# Antibody Fv variants against a RadC-like protein

The target was the DNA repair protein RadC-like protein from Novosphingobium: MLSRDFPPLLADMMGPLAREVLLIAYLDTHGHALGHVFLGGEDANAVHGRYRPLIAPALRLGAAGFLLAHNHPSGDPRPSAADIRATHGLQALGRALELEFADHLVVGGRQVTSMRACGLLGGRIERRRRAA

The starting Fv, numbered sequentially along its heavy (H:) and light (L:) chains, was: VH: EVQLVQSGAEVKKPGESLKISCKGSGYTFTDYIIAWVRQMPGKGLEWMGMIDLESSYSRYSPSFQGQVTISADKSITTAYLQWSSLKASDTAMYYCARSDGPDFATPDYWGQGTLVTVSS VL: DIVMTQTPLSSPVTLGQPASISCRSSQSVVDFDGKNLLSWLQQRPGQPPRLLIYKESNRFSGVPDRFSGSGAGTDFTLKISRVEAEDVGVYYCMQSLQVPPTFGGGTKVEIK

In silico complex, binder last:
Amino acid sequence: MLSRDFPPLLADMMGPLAREVLLIAYLDTHGHALGHVFLGGEDANAVHGRYRPLIAPALRLGAAGFLLAHNHPSGDPRPSAADIRATHGLQALGRALELEFADHLVVGGRQVTSMRACGLLGGRIERRRRAA
Amino acid sequence: EVQLVQSGAEVKKPGESLKISCKGSGYTFTDYIIAWVRQMPGKGLEWMGMIDLESSYSRYSPSFQGQVTISADKSITTAYLQWSSLKASDTAMYYCARSDGPDFATPDYWGQGTLVTVSS
Amino acid sequence: DIVMTQTPLSSPVTLGQPASISCRSSQSVVDFDGKNLLSWLQQRPGQPPRLLIYKESNRFSGVPDRFSGSGAGTDFTLKISRVEAEDVGVYYCMQSLQVPPTFGGGTKVEIK
């Protein structure tokens, strides 16, 4: 299970970075990490249209869900419009594959923003129709 | 062609305020960050901080946090470096430089510099 | 902060001869893609810095091929195969893996 210590660890690891990095953590039914992938540079930005490399490890690992985290080198912890759009797309794909989208964490400096805590992740059927 | 043009040299007294500018042209201003770099007389380069022009968010080196303000006016493609109260130790050349926003890695184009002299 | 240490402080060179400048980082500057986020800048007398080399060994646009960068571990080298008069100036290494990005102390290249 990812602990309450996970966001501070992300801030320590990703907050100092001078470039964007995307972390995908693959989770079992109990929320324990089965594996992870780091993507940087243009690969981190390609999440908007390159879902297969992000989702395929979840299927291979037999994951029940996944979590995203990325950083903003500017120190801004707020999710961008593009971040929200990408998140909705991946959540819709995950739902279709019976993968729980646990959260998307945004790291800015020493701050971590949870998109789930901000109400940006939905569980409504209507969200699937608005995704993509 | 990419250009960063800075405001002219300044001669100031301790305690005075100052705002110097860096105007970008020849590229999409908001696709990049602008960093400010100090060079004290006869010394090396020191990164002061940056502004991400898309988000308007500024980030500072710990050594300069609280010492200066970095801002921008996107409508005139200009970034600023600003002091509320100058010290003699602020005497230096100040450069602006742009970097790729997503990669943020390396300043590729630099302004000509603004010499700031602060003396009693 | 990652500390960048340059040697030598000054490198007097006969015109047409090679020059070699060293830079050491206090810790790894390796990105997640395996590349070193290490750059070299040139500052000619009275001019702003300009980018020569990025990601350890890539020449920036318009930089002559007599400039080359290399590295092993945390040790990096800028080489000028045949120094020309226009190469006089101070050379800085810079890491851009972490905020704040940090510079070496500089190496002055001059013609003797």
């Amino acid at each position: 299970m990812l602990s309450r210590d996970f966001p501070p660890l992300l801030a320590d690891m990703m907050g100092p970075l001078a470039r964007e990095v995307l972390l995908i953590a693959y989770l079992d039914t109990h929320g324990h990490a089965l594996g992870h992938v780091f993507l940087g540079g243009e690969d981190a930005n390609a999440v908007h249209g390159r879902y297969r490399p992000l989702i395929a490890p979840a299927l291979r690992l037999g994951a029940a869900g996944f979590l995203l985290a990325h950083n903003h080198p500017s120190g801004d912890p707020r999710p961008s419009a593009a971040d929200i759009r990408a998140t909705h797309g991946l959540q819709a794909l995950g739902r279709a594959l019976e993968l729980e989208f646990a959260d998307h964490l945004v790291v800015g400096g020493r701050q971590v923003t949870s998109m789930r805590a901000c109400g940006l992740l939905g569980g409504r059927i209507e969200r699937r129709r608005r995704a993509a | 062609e990419v250009q960063l043009v800075q405001s002219g040299a300044e001669v100031k007294k301790p305690g005075e305020s100052l705002k110097i500018s860096c105007k970008g042209s020849g590229y999409t201003f908001t696709d990049y960050i602008i960093a400010w770099v100090r060079q004290m007389p006869g010394k090396g380069l020191e990164w002061m901080g940056m502004i991400d022009l898309e988000s308007s968010y500024s980030r500072y080196s710990p050594s300069f946090q609280g010492q200066v303000t970095i801002s921008a006016d996107k409508s005139i493609t200009t970034a600023y470096l600003q002091w509320s109260s100058l010290k003699a130790s602020d005497t230096a050349m100040y450069y602006c430089a742009r970097s790729d926003g997503p990669d943020f890695a390396t300043p590729d184009y630099w302004g000509q510099g603004t010499l700031v002299t602060v003396s009693s | 902060d990652i500390v960048m240490t340059q040697t030598p402080l000054s490198s007097p060179v006969t015109l047409g001869q090679p020059a070699s400048i060293s830079c050491r980082s206090s810790q790894s500057v390796v990105d997640f893609d395996g590349k070193n986020l290490l750059s070299w800048l040139q500052q000619r007398p009275g001019q702003p810095p300009r980018l020569l080399i990025y990601k350890e060994s890539n020449r920036f646009s318009g930089v002559p091929d007599r400039f080359s960068g290399s590295g092993a571990g945390t040790d990096f080298t800028l080489k000028i195969s045949r120094v020309e008069a226009e190469d006089v100036g101070v050379y800085y290494c810079m890491q851009s893996l972490q905020v704040p990005p940090t510079f070496g102390g500089g190496t002055k290249v001059e013609i003797k």

Every structure and effect reported here came from computational prediction rather than measurement.

## Design 1: H:R59Y

The CDR-H2 mutation H:R59Y was predicted to weaken binding sharply. The arginine had hydrogen-bonded to the backbone of target residues G15 and P73 and packed against S74 (target residues carry no prefix). The variant could not be placed reliably on the target, perhaps because tyrosine lacks the flexible reach and multiple donors needed to bridge those segments.

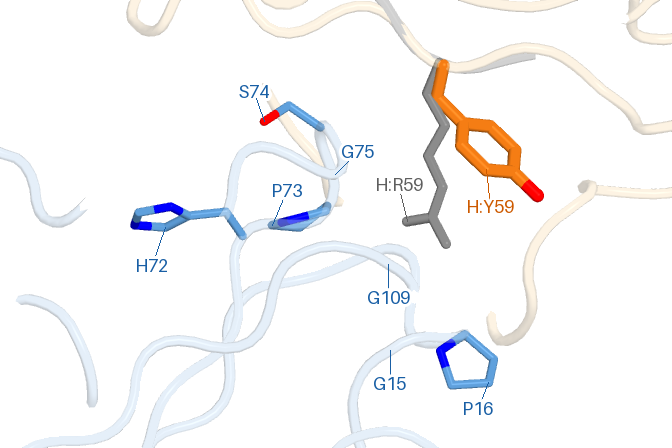
H:R59Y is overlaid on the earlier pose, with the old side chain in gray, the new one in orange and target residues including G15, P73 and S74 in blue. Each close-up shows one of several predicted models, with close polar atoms joined by dashes; the discussion ignores those that don't recur across predictions.

## Design 2: H:S55Q, H:A105F, L:D31Q, L:F32W

Together, H:S55Q, H:A105F, L:D31Q and L:F32W were predicted to weaken binding greatly. In CDR-L1, L:D31 had formed a salt bridge with R19, and L:F32 had rested on the strand residues V21 and F38. Both heavy-chain positions had only grazed the target. No dependable complex emerged, so lost charge could not be distinguished from added bulk.

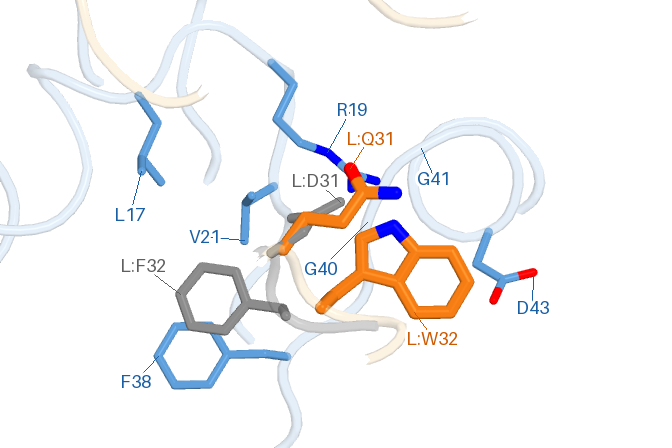
L:F32W and L:D31Q are overlaid on the earlier pose near target R19, V21 and F38.

## Design 3: L:V99Y

Predicted binding was essentially unchanged by L:V99Y in CDR-L3, and the start remained the running best. Like valine, tyrosine packed against A18 and made a main-chain hydrogen bond with P16. That bond requires no particular side chain, which may explain the tolerance.

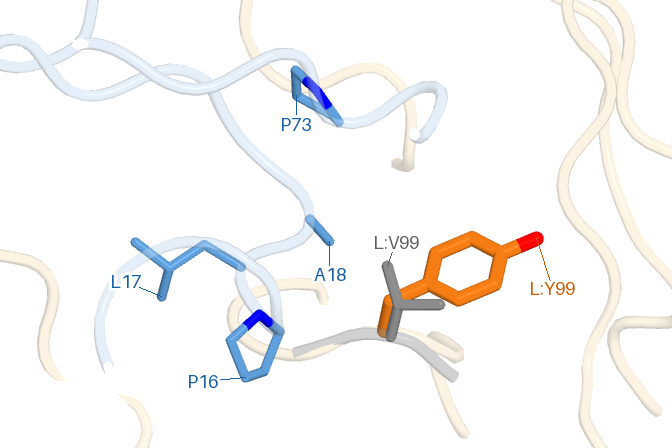
L:V99Y is shown with target P16, L17, A18 and P73.

## Design 4: H:D52H, H:Y57S, H:R59L, L:Q98Y

Combining H:D52H, H:Y57S, H:R59L and L:Q98Y was predicted to weaken binding severely. The original CDR-H2 residues had all contacted S74, with H:Y57 extending along the loop to G75 and D76, whereas L:Q98 had been peripheral. The new pose was uncertain. Removing both the aromatic surface and the arginine's hydrogen-bond donors plausibly loosened the hold on this loop.

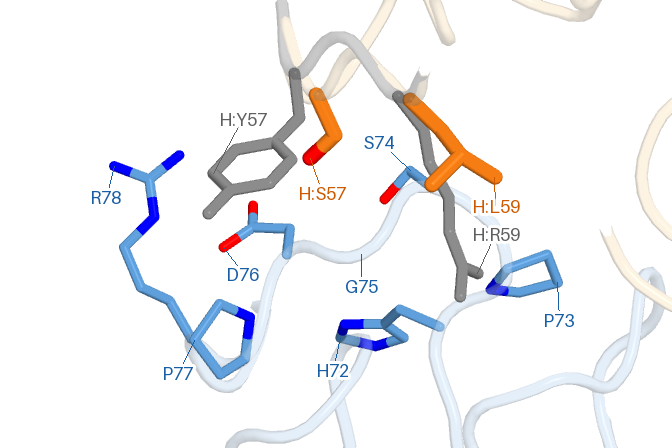
H:R59L and H:Y57S are overlaid on the earlier pose beside target residues H72 to R78.

## Design 5: H:D52Y, H:Y57R, H:P102L, H:F104L

The set H:D52Y, H:Y57R, H:P102L and H:F104L gave far weaker predicted binding. Besides the CDR-H2 residues facing S74, it altered CDR-H3, where H:P102 had shared a backbone hydrogen bond with E20 and H:F104 had lain against P73. Without a trustworthy pose, the loss could not be traced to any one mutation.

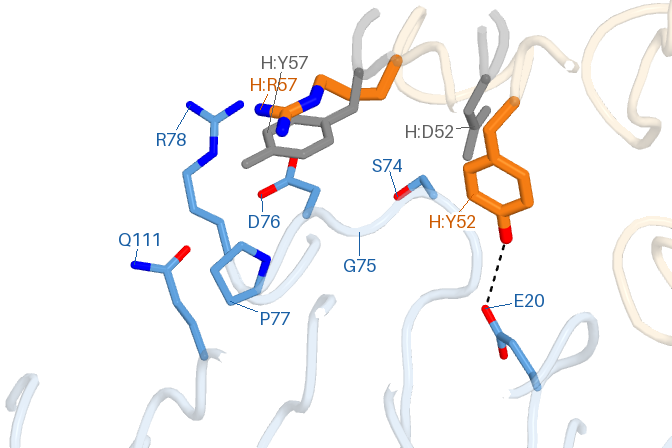
H:Y57R and H:D52Y are shown with target residues including E20, S74, D76 and R78.

## Design 6: L:L97F

In CDR-L3, L:L97F was predicted to strengthen binding, and this design became the running best. Phenylalanine preserved the packing on L17 and the backbone hydrogen bond with A18, while H:D103 gained a salt bridge with R19. The broader ring may have covered the hydrophobic L17 better, although the benefit could also have been indirect.

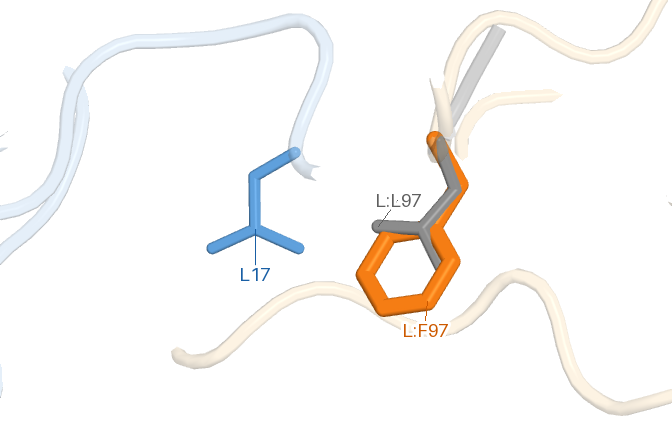
L:L97F is shown beside target L17.

## Design 7: L:V99Y

Added to the design carrying L:F97, L:V99Y was predicted to weaken binding. The main-chain bond with P16 survived, but packing against A18 was lost. Because the same mutation had been neutral in design 3, the fit of this tyrosine appeared to depend on its neighbours.

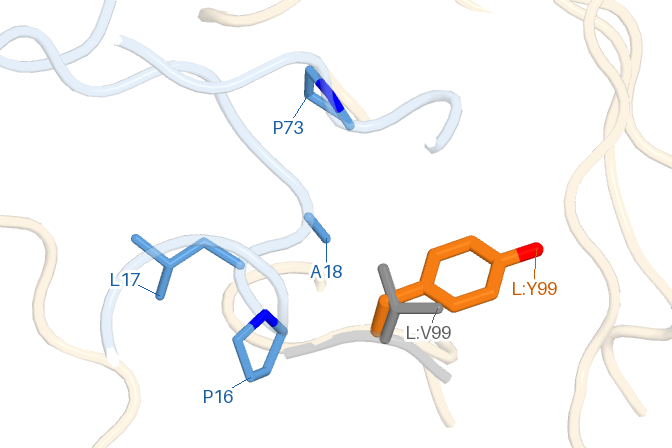
L:V99Y appears alongside target P16, L17, A18 and P73.

## Design 8: L:D31F

The single mutation L:D31F was predicted to weaken binding markedly. Aspartate had both packed against R19 and paired with its positive charge, and the variant had no reliable pose. Phenylalanine cannot form a salt bridge, and in this background apparently nothing made up for it.

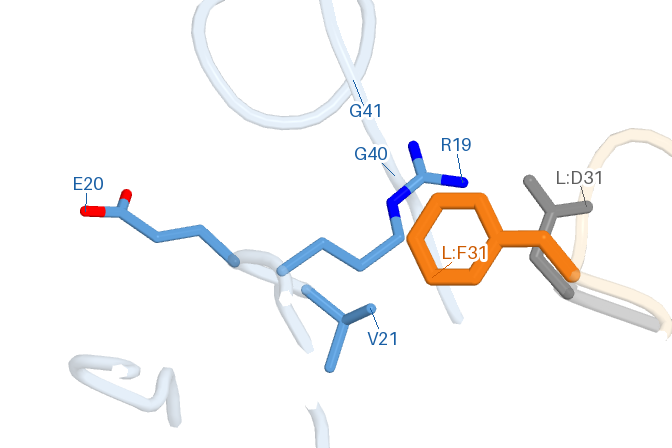
L:D31F is overlaid on the earlier pose near target R19, E20, V21 and G40.

## Design 9: H:Y57R

With H:Y57R, predicted binding fell far below that of the running best. The tyrosine had lain along S74, G75, D76 and P77. No convincing complex was obtained with arginine, suggesting that a flat ring suited this loop better than a flexible cation, despite the acidic D76 nearby.

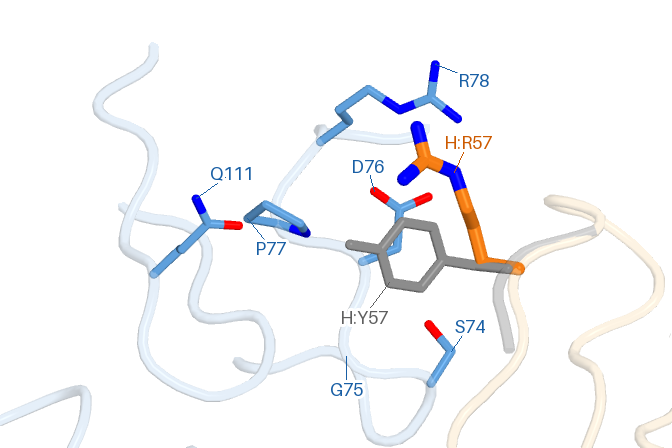
H:Y57R is shown with target residues S74 to R78 and Q111.

## Design 10: H:Y57H, H:R59M, L:D31E, L:F97Y

Jointly, H:Y57H, H:R59M, L:D31E and L:F97Y were predicted to weaken binding drastically. Although fairly conservative, they affected residues contacting both the S74 loop and the L17 to R19 stretch, and the pose became uncertain. Methionine cannot reproduce arginine's hydrogen bonds to G15 and P73, a plausible contributor that was not isolated here.

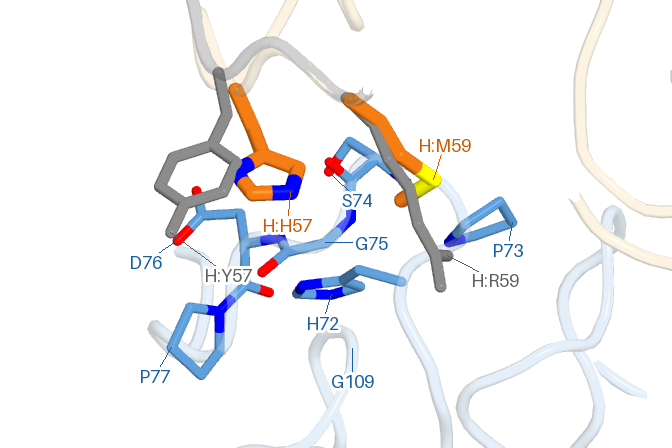
H:R59M and H:Y57H are overlaid on the earlier pose beside target residues H72 to P77.

## Design 11: H:R59S

H:R59S caused a large drop in predicted binding. The variant could not be positioned with confidence, and serine is probably too short to span the backbones of G15 and P73. With both a small and a bulky replacement faring poorly alone, the position seemed to need arginine's particular reach and donors.

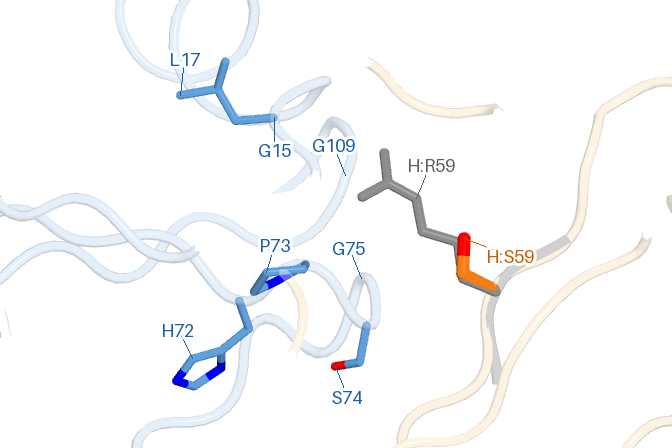
H:R59S is overlaid on the earlier pose near target G15, P73 and S74.

## Design 12: H:I33Y, L:D31F, L:V99Y, L:P101L

The combination of H:I33Y, L:D31F, L:V99Y and L:P101L was predicted to strengthen binding greatly, and all four joined L:L97F in the running best. In CDR-H1, where isoleucine had made no consistent contact, H:Y33 packed against P73 and hydrogen-bonded to the S74 backbone. L:F31 exchanged the salt bridge for packing across L17, R19, E20, V21 and G40. L:Y99 kept the P16 and A18 contacts and also reached L17 and P73, while L:L101 merely brushed A18. Elsewhere, H:S55 met D76, L:D33 met G40, and H:M50 left S74.

L:D31F and L:V99Y had each been unfavorable alone in the same background. Anchoring by H:Y33, or a CDR-L3 freed of one proline, may have let their rings settle, but no variant separated these possibilities.

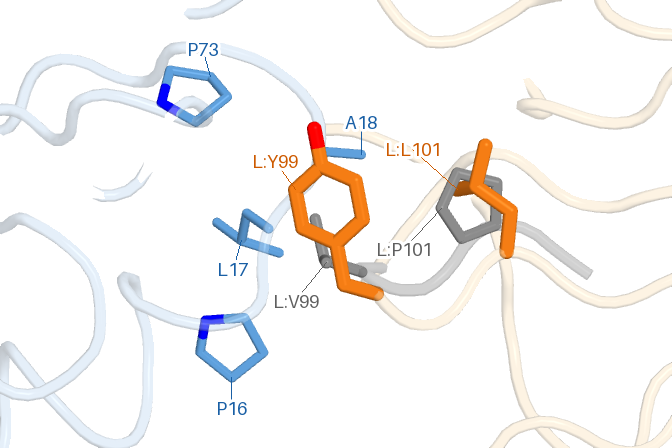
L:V99Y and L:P101L are shown with target P16, L17, A18 and P73.

## Design 13: H:Y33F, H:S55L, H:Y57D, H:F104I

Introducing H:Y33F, H:S55L, H:Y57D and H:F104I was predicted to weaken binding severely. H:Y33F removed the hydroxyl available to the S74 backbone, and H:Y57D replaced a packing ring with a negative charge near D76. H:S55 had also contacted D76, while H:F104 had only skimmed R19. Either tyrosine change could have been costly, but no reliable pose was available to judge.

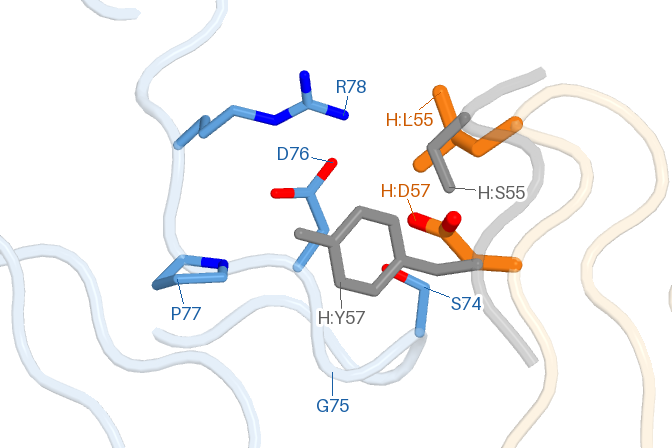
H:Y57D and H:S55L are shown with target residues S74 to R78.

## Design 14: L:S96W

The CDR-L3 mutation L:S96W left predicted binding about the same and was not carried forward. Serine had lightly touched A18 and R19, whereas tryptophan packed against R19. Extra contact with a residue already engaged by L:F31 apparently added little.

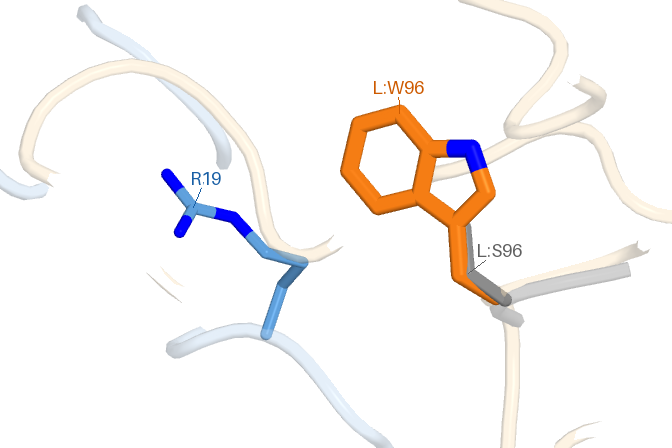
L:S96W is shown beside target R19.

## Design 15: H:S55L, H:T106S, L:F32G, L:D33L

A design with H:S55L, H:T106S, L:F32G and L:D33L was predicted to bind much more weakly. H:L55 still packed on D76, and H:S106 stayed out of contact. In CDR-L1, however, L:G32 lost V21 and F38, L:L33 lost G40 and G41, and L:F31 shifted from R19 and E20 to F38. H:Y57 gave up P77 but gained a hydrogen bond to G75, and H:P102 reached P73. The depleted CDR-L1 packing was the likeliest cause, though its two mutations were not tested separately.

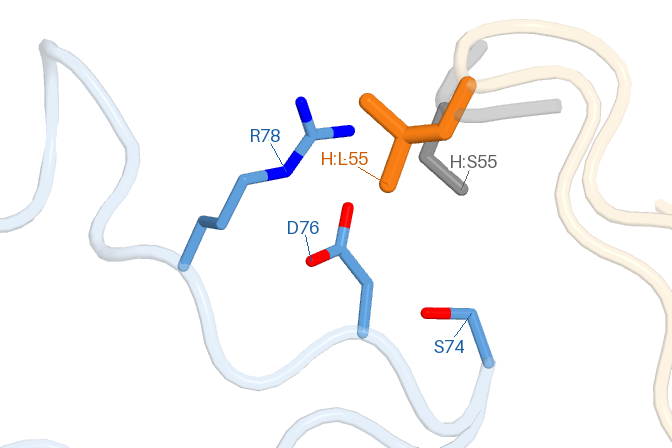
H:S55L is shown with target S74, D76 and R78.

## Design 16: H:S55R, L:F97L, L:Q98R, L:Y99N

H:S55R, L:F97L, L:Q98R and L:Y99N were together predicted to weaken binding. H:R55 gained salt bridges with D76 and D83 and hydrogen bonds to H72 and the R78 backbone. Meanwhile, L:F97L undid the mutation from design 6, L:R98 loosened its contact with P16, and L:N99 traded packing on L17 and P73 for a hydrogen bond to the L17 backbone. H:Y33 also lost its bond to S74. The new polar contacts seemingly did not offset these losses.

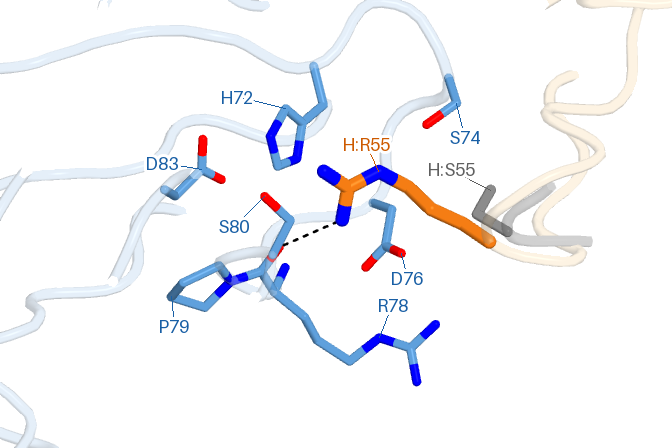
H:S55R is shown with target residues including H72, D76, R78 and D83.

## Design 17: H:Y33Q, H:D103Y, H:T106I, L:G34D

The mutations H:Y33Q, H:D103Y, H:T106I and L:G34D were predicted to weaken binding sharply. H:Q33 no longer engaged P73 or S74. H:Y103 kept its main-chain bond to R19 and added contact with N45, while the other two positions stayed off the target. Loss of the CDR-H1 tyrosine was a likely contributor, although L:F31 also released E20 and L:D33 released G40.

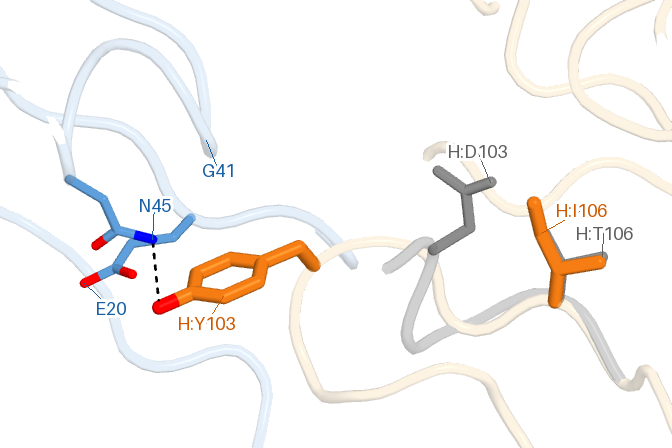
H:D103Y and H:T106I are shown near target E20, G41 and N45, with the earlier binder overlaid on the new pose.

## The overall best design and what the predictions favored

Design 12 was the best overall, with far stronger predicted binding than the start and a confidently modelled interface. It carried H:I33Y, L:D31F, L:L97F, L:V99Y and L:P101L.

Its sequence was: VH: EVQLVQSGAEVKKPGESLKISCKGSGYTFTDYYIAWVRQMPGKGLEWMGMIDLESSYSRYSPSFQGQVTISADKSITTAYLQWSSLKASDTAMYYCARSDGPDFATPDYWGQGTLVTVSS VL: DIVMTQTPLSSPVTLGQPASISCRSSQSVVFFDGKNLLSWLQQRPGQPPRLLIYKESNRFSGVPDRFSGSGAGTDFTLKISRVEAEDVGVYYCMQSFQYPLTFGGGTKVEIK

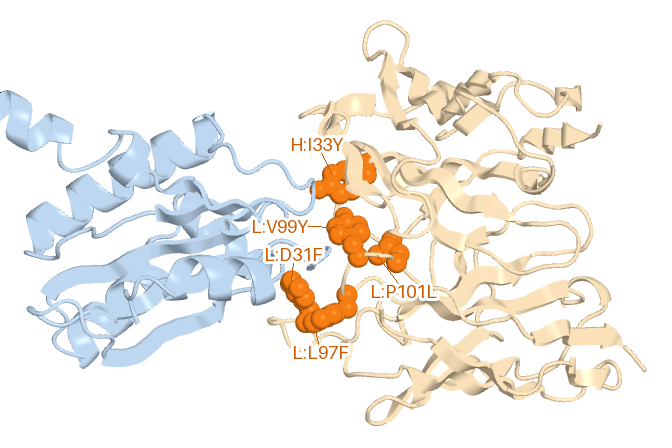
The whole final complex is shown with the target in pale blue, the binder in pale orange and side chains that differ from the start as orange spheres.

Along the target's P73 to P77 loop, the predictions favored flat rings and side chains that hydrogen-bond to backbone. Single mutations supported arginine at H:59, bridging G15 and P73, and tyrosine at H:57, lying along the loop. Tyrosine at H:33 also appeared favorable, though it was only varied alongside other positions.

Across P16 to V21 and the adjacent F38, the predictions favored aromatic light-chain residues, supported by main-chain hydrogen bonds from CDR-L3. Phenylalanine at L:97 was the only individually demonstrated gain, and both designs that replaced L:F32 fared poorly. Phenylalanine at L:31 and tyrosine at L:99 were favored only as a group with H:Y33 and L:L101.

The predictions argued against replacing H:R59, placing a charge at H:57, stripping CDR-L1 of its packing side chains, or giving up the L:D31 salt bridge without accompanying changes. Added contacts at H:55, H:103 or L:96 brought no net gain in the designs tested. Overall, the predictions favored a binder that held both target loops at once through aromatic packing and hydrogen bonds to their backbones.